# Shaping a nanobody against ParE

How can a nanobody cover greasy side chains while also satisfying the charges around them? That is the problem posed by the plasmid stabilization system protein ParE from Belliella, whose helices present leucines and isoleucines flanked by acids and arginines. All structures and binding changes here are computed, not measured.

Target sequence: MNYKVVWTEEAEISLSEVIDYLDKKWYQKQVLRFLEKLDKTISIVRETPLIYPEFGPLKVRRALINKQTSLFFKIEKDDIIILSVRDNKRSPRF

Starting nanobody: EVQLQASGGGFVQPGGSLRLSCAASGSDIGDTVMGWFRQAPGKEREFVSAILPLGSVLSYYADSVKGRFTISRDNSKNTVYLQMNSLRAEDTATYYCAPIPAEISDGPDDYWGQGTQVTVSS

Predicted structure:
């Protein structure tokens, strides 16, 4: 299945916050490594989204980007809807 | 396999502007993180800017180019752009586009292609 990836406004804001944090607290190399892992994670989610189990009533799925950060998404028809990018110590509210 | 062609370089005076293009073929780059990189003679290849799949809303820039360069994309043309304003002599380099992977600075030269030359001088 060749899903179209769509980002919600909350996903854009949460990703911007992660990038801003990494850019201000760490070196550019850490931002670029995070972006690389994000891209690889999205590629896997796009190819095989169903390997990630659903939880909660809103059909949310979680893919690890790295040890600190996860990508939250759902599947709607032919789309993968990116809902948020969050620190692994905090679950997003749905 | 994606094939990327960077173009739009040239000679420009300090304070001038250029717009670079990165046309992709073989694969759709609309859902990937795309980047611009540059290499000056005798220096390591360095990161310039990245655009996330969300278009121009979420872009990331090296400190040396913030406020002067703008990255964008046109998904209908499968193309990423770099608008370079207020150019300085230190922006002189060969500019390359590529998807963002971890070890871009040390990749083989054939991976990067020829790039496009930007020369800023009086």
């Amino acid at each position: 299945m060749n899903y179209k990836v769509v980002w919600t406004e909350e996903a854009e804001i949460s990703l911007s916050e992660v990038i801003d944090y990494l850019d201000k607290k760490w070196y550019q190399k850490q931002v670029l490594r995070f972006l690389e892992k994000l891209d690889k994670t999205i590629s896997i989610v796009r190819e095989t989204p169903l390997i990630y189990p659903e939880f909660g009533p809103l059909k949310v799925r979680r893919a690890l980007i790295n040890k600190q950060t996860s990508l939250f998404f759902k599947i709607e028809k032919d789309d993968i809807i990116i809902l948020s990018v969050r620190d692994n110590k905090r679950s997003p509210r749905f | 396999e994606v094939q990327l062609q960077a173009s739009g370089g040239g000679f420009v005076q300090p304070g001038g502007s250029l717009r670079l293009s990165c046309a992709a073929s073989g694969s759709d780059i609309g859902d990937t993180v795309m980047g611009w990189f540059r290499q000056a003679p005798g220096k390591e290849r360095e990161f310039v800017s990245a655009i996330l799949p969300l278009g121009s809303v979420l872009s990331y820039y090296a400190d040396s180019v913030k406020g002067r360069f703008t990255i964008s994309r046109d998904n209908s043309k499968n193309t990423v752009y770099l608008q370079m304003n207020s150019l300085r002599a230190e922006d002189t380099a060969t500019y390359y586009c590529a998807p963002i992977p971890a070890e871009i600075s040390d990749g083989p030269d054939d991976y990067w292609g020829q790039g496009t030359q930007v020369t800023v001088s009086s």

Numbering is sequential along each chain, not by an antibody scheme. Every change is to the nanobody, and each mutant is built on and compared with the baseline, the best design so far.

## CDR1, CDR2 and CDR3 on the helices

Is D31→E/A102→I predicted to be affinity-enhancing, affinity-reducing or neutral?

Result: Affinity-reducing, in the prediction. In the baseline, CDR1's D31 forms a salt bridge with target R46, and CDR3's A102 rests on target E36. Both replacements are larger, and the mutant cannot be placed reliably. Either could be responsible.

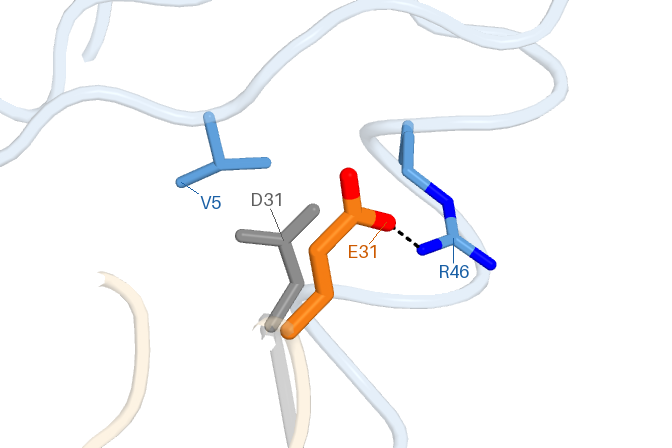
D31→E near target V5 and R46, with the old side chain gray, the new one orange and target residues blue. Dashes in these pictures mark polar contacts in a single prediction; the description keeps to bonds found in a majority of the models.

Does L52→F/L58→I/A102→G enhance predicted binding?

Result: No, it diminishes it. The two CDR2 leucines cover the hydrophobic patch: L52 meets target L15, I19 and L35, while L58 meets target E12, L15 and S16. Reshaping both and removing A102's methyl leaves the binding position uncertain.

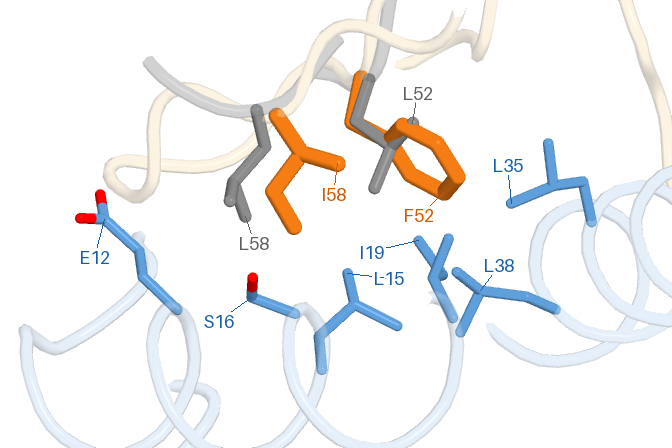
L52→F/L58→I, laid onto the earlier pose, near target L15, S16, I19 and L35.

How does A50→M stack up against the baseline?

Result: Behind it on predicted binding. CDR2's A50 only grazes target L35. Methionine might seem suited to that greasy neighbor, but no dependable complex emerges, perhaps because there is little room.

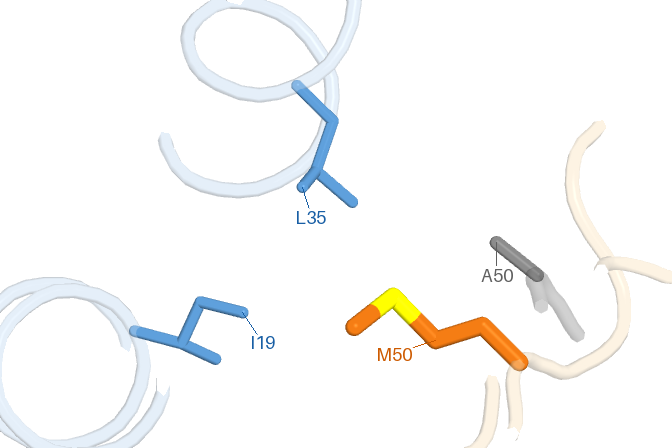
A50→M near target I19 and L35.

Is L52→Y/L54→I predicted to strengthen or weaken binding?

Result: Predicted to weaken it. Tyrosine brings a ring and hydroxyl to the hydrophobic patch. Isoleucine moves the branch of CDR2's L54, which lies against target W7 and E12. With no trustworthy structure, their effects cannot be separated.

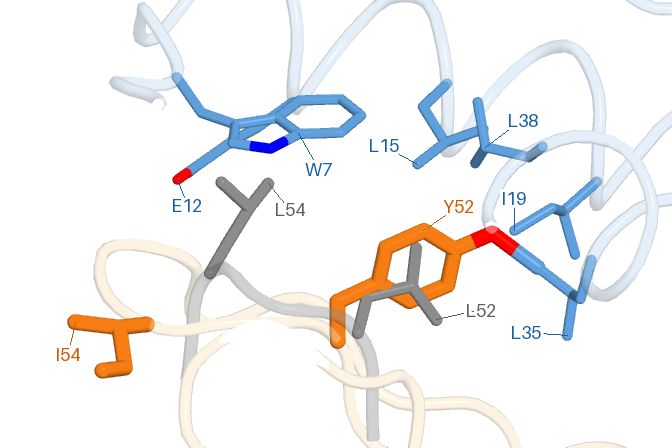
L52→Y/L54→I near target W7, E12, L15, I19 and L35.

After A50→N, how well is the nanobody expected to bind?

Result: Probably less well than before. The model again fails to settle on a complex. Polar asparagine and greasy methionine both outsize alanine, suggesting that space beside target L35 is limited.

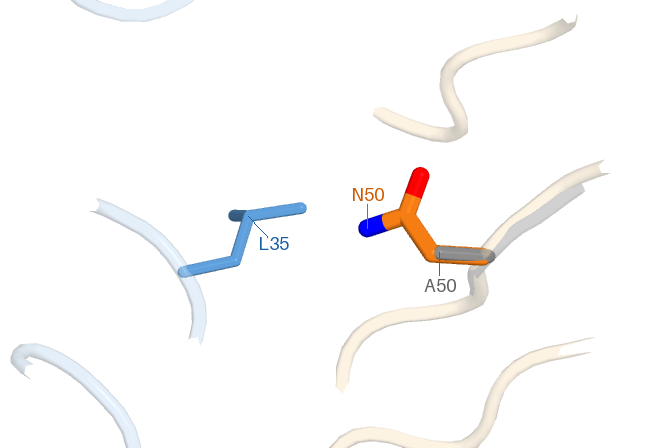
A50→N, laid onto the earlier pose, beside target L35.

How would you classify L52→Y/L58→I for predicted affinity?

Result: Affinity-reducing, by the model's estimate. Both original leucines touch target L15, so the changes may disturb one shared surface, though the mutant's placement is too doubtful to tell.

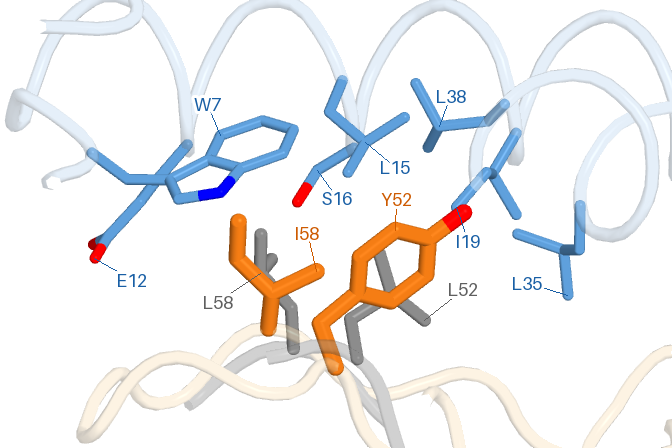
L52→Y/L58→I near target E12, L15, S16, I19 and L35.

Is predicted binding enhanced by V33→R?

Result: No, diminished. CDR1's V33 sits against target D39 and hydrogen-bonds to it through its backbone. Arginine offers the opposite charge, yet gives no convincing complex. A long, charged side chain may not fit here.

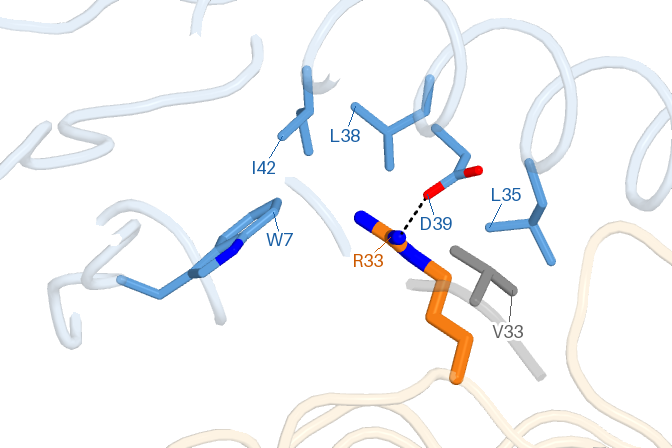
V33→R near target L35, L38, D39 and I42.

Where does L52→F alone stand against the baseline?

Result: Behind it in predicted binding. This single change is enough to make the docking unreliable. Phenylalanine is still hydrophobic, so the likely difficulty is fitting a flat ring among target L15, I19 and L35.

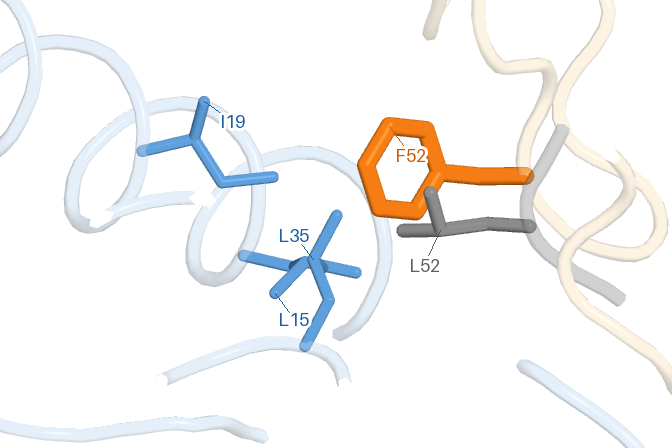
L52→F beside target L15, I19 and L35.

Should V33→N/L58→K strengthen or weaken binding?

Result: It is predicted to weaken it. Asparagine could hydrogen-bond with target D39, and lysine could pair with target E12, but no credible structure supports either. Losing two nonpolar side chains may cost more than these could offer.

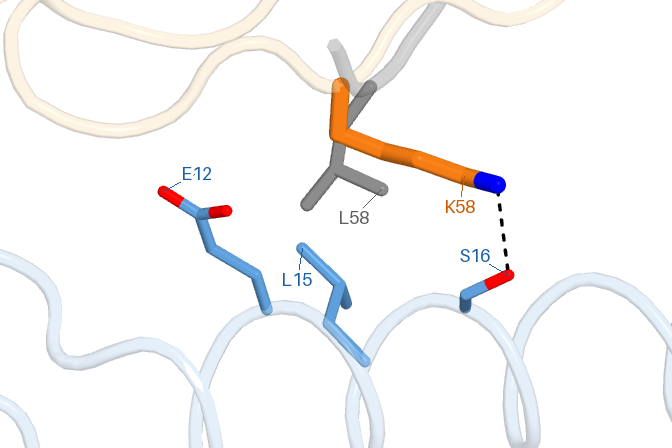
L58→K near target E12, L15 and S16.

## The CDR2 turn and the acidic rim

After P53→S, how well should the nanobody bind?

Result: Probably better than before, by prediction. CDR2's P53 only brushes target W7, whereas serine hydrogen-bonds to target D39. The loop also resettles: L54 trades packing on W7 for a backbone hydrogen bond to it and contact with target I42, and S56 now leans on W7. V33 loses its bond to D39, and L52 its contact with target L15. Both the hydroxyl and a freer backbone may help. This becomes the baseline.

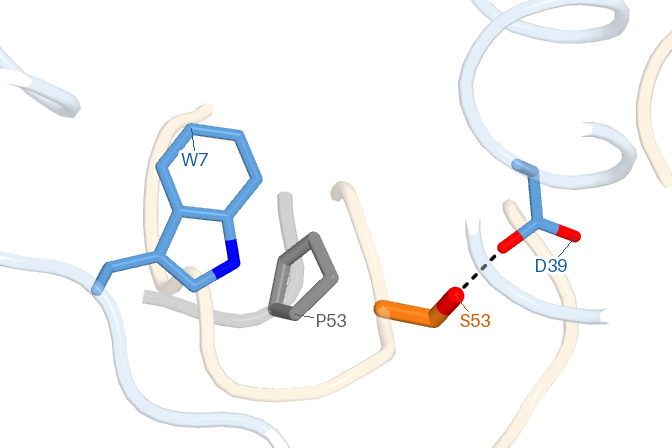
P53→S near target W7 and D39.

Is E103→D expected to be affinity-enhancing, affinity-reducing or neutral?

Result: Neutral, as modelled. Neither acid at this CDR3 position holds a lasting contact with the target, so shortening it plausibly matters little. The baseline keeps E103.

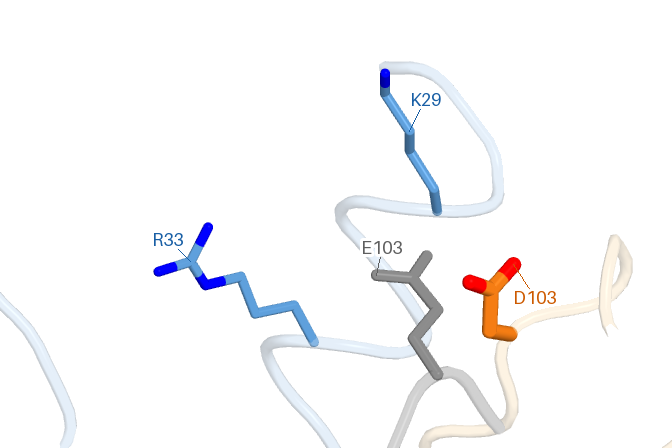
E103→D with target K29 and R33.

Does T32→R/V57→T enhance predicted binding?

Result: Yes, it enhances it. CDR1's T32 scarcely reaches target D39, while arginine lies against it and forms a salt bridge. CDR2's V57 has no stable contact, while threonine hydrogen-bonds to target E12, including through the backbone. Each supplies a partner for an acid, so either may contribute. V33 regains its bond to D39 and L52 its contact with target L15. In exchange, the bonds from S53 and L54 disappear, as does L52's contact with target L35. Both changes are kept.

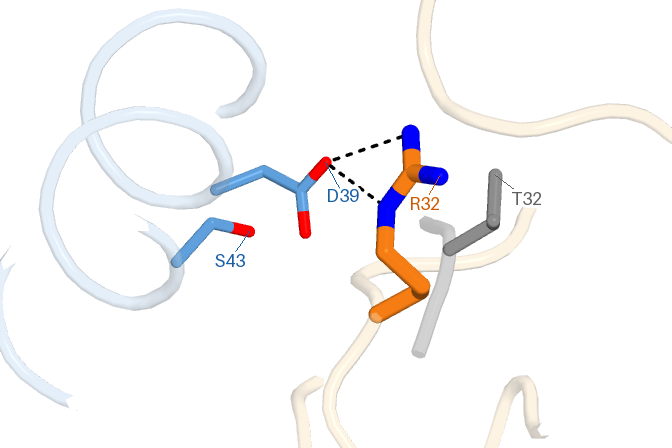
T32→R near target D39 and S43.

How does G55→S compare with the baseline?

Result: Ahead of it on predicted binding. Like glycine, serine in this CDR2 turn only skims target W7 and E12. L52 recovers target L35, while S56 slips off W7 and T57 loses its backbone bond to E12. These contacts do not clearly explain the gain, though serine may steady the turn. S55 is carried forward.

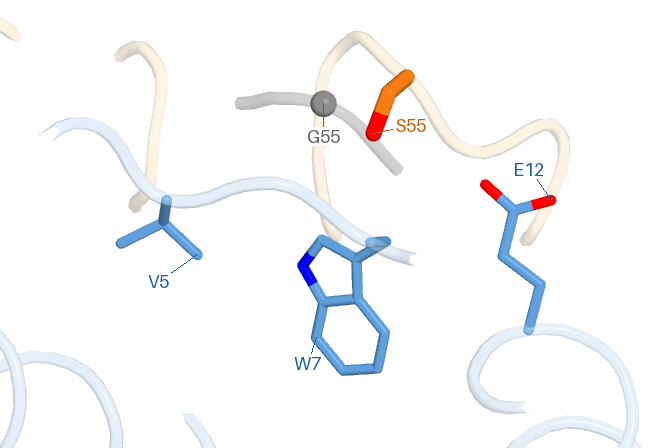
G55→S near target V5, W7 and E12.

## CDR3 and the hydrophobic patch

Is L54→G/P101→T/S105→L predicted to strengthen or weaken binding?

Result: Predicted to strengthen it. CDR3's S105 has no regular partner, but leucine spreads over target L32, R33 and E36, whose carbon chains offer nonpolar surface even where their tips are charged. Neighboring D106 gains a salt bridge with R33, while nanobody R32 keeps its bridge to target D39 but no longer packs against it. Position 54 has no persistent contact before or after, and T101, like P101, touches only lightly. L105 is the most visible addition, but its effect is not isolated. All three changes enter the baseline.

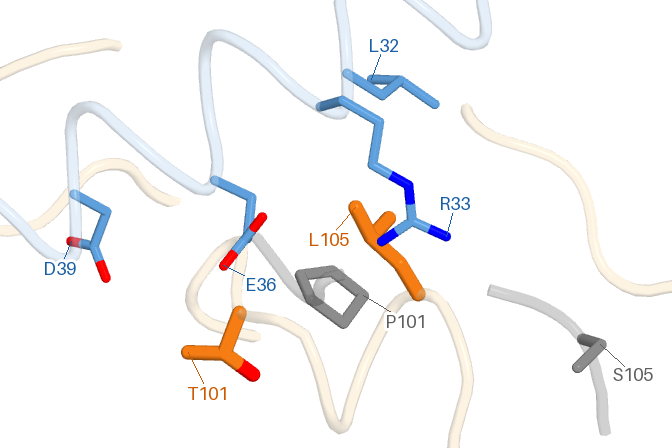
S105→L/P101→T, with the old binder laid onto the new pose, near target L32, R33, E36 and D39.

After V33→A/L52→V/E103→D, how well is the nanobody expected to bind?

Result: Probably less well than before. A33 preserves the contacts with target D39, and D103 merely grazes target K29. The conspicuous loss is at 52: leucine reaches target L15, I19, L35 and L38, whereas valine hardly reaches L15 and L35. Nanobody I100 also leaves target L35 and E36, and framework D63 approaches the like charge of target D23. An underfilled patch is a plausible cause, though unproven. The baseline stands.

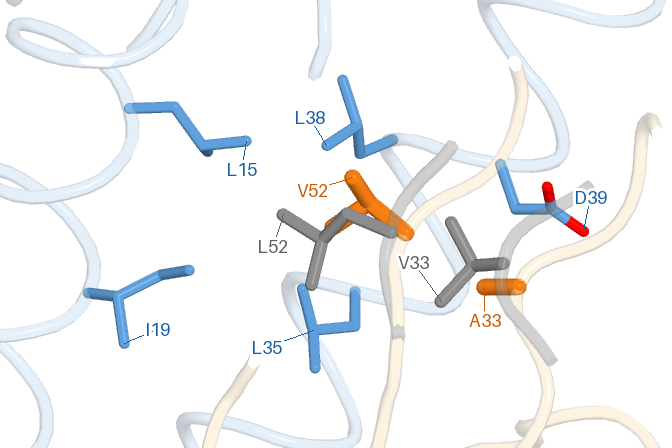
L52→V/V33→A near target L15, I19, L35, L38 and D39.

Would you class L58→I/L105→I as affinity-enhancing, affinity-reducing or neutral?

Result: Affinity-reducing, according to the model. I58 keeps target L15 but trades S16 for E12. I105 retains the leucine's partners and adds target K29, which also pairs with nanobody D106. However, L52 loses target L35, A102 loses target E36, and D63 again nears target D23. Branching closer to the backbone may shift the overall fit. Neither change is kept.

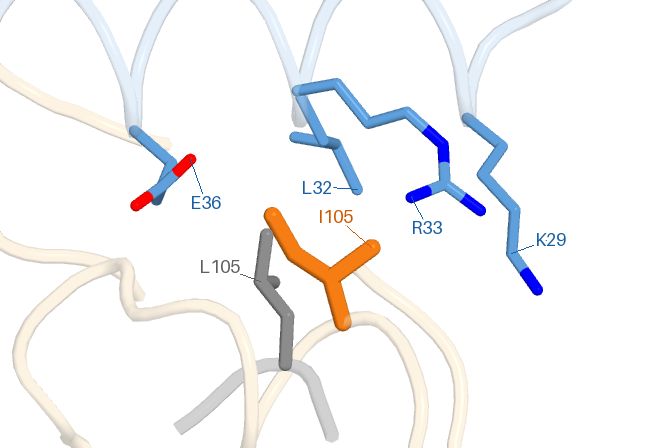
L105→I near target K29, L32, R33 and E36.

## The whole interface

The best design carries T32→R/P53→S/L54→G/G55→S/V57→T/P101→T/S105→L. It is predicted to bind far better than the start, with a confidently modelled interface.

Final nanobody: EVQLQASGGGFVQPGGSLRLSCAASGSDIGDRVMGWFRQAPGKEREFVSAILSGSSTLSYYADSVKGRFTISRDNSKNTVYLQMNSLRAEDTATYYCAPITAEILDGPDDYWGQGTQVTVSS

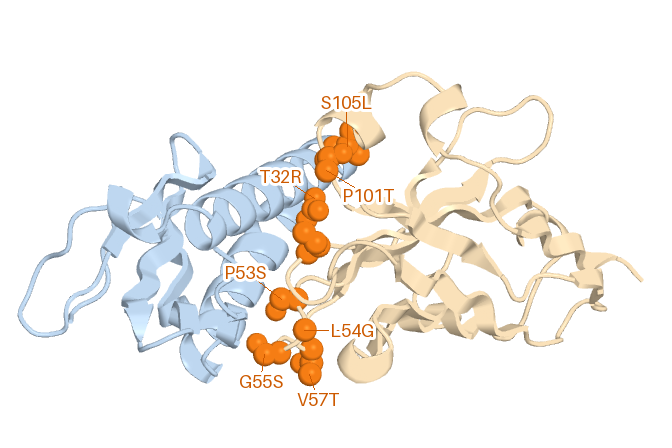
The final complex, with the target pale blue, the nanobody pale orange and changed side chains as orange spheres.

## What ParE wants from a binder

The predictions favor medium-sized aliphatic side chains at the center: nanobody L52 on target L15, I19, L35 and L38, and L58 on target L15 and S16. In CDR3, I100 covers target L35 and E36, A102 adjoins E36, and L105 spans target L32, R33 and E36. Framework F47 adds an aromatic contact with target Q28 and L32.

At the rim, they favor complementary charges and hydrogen bonds. Nanobody D31, R32 and D106 pair with target R46, D39 and R33, respectively. V33's backbone bonds to target D39, and Y60 to target D23. Small residues suit the CDR2 turn, where in the final model S55 bonds to the backbone of target W7 and S56 rests against that residue.

The predictions argue against enlarging A50, putting arginine at 33, or placing a ring at 52. Valine at 52 and isoleucine at 58 or 105 also look unpromising, though they are tested only alongside other changes.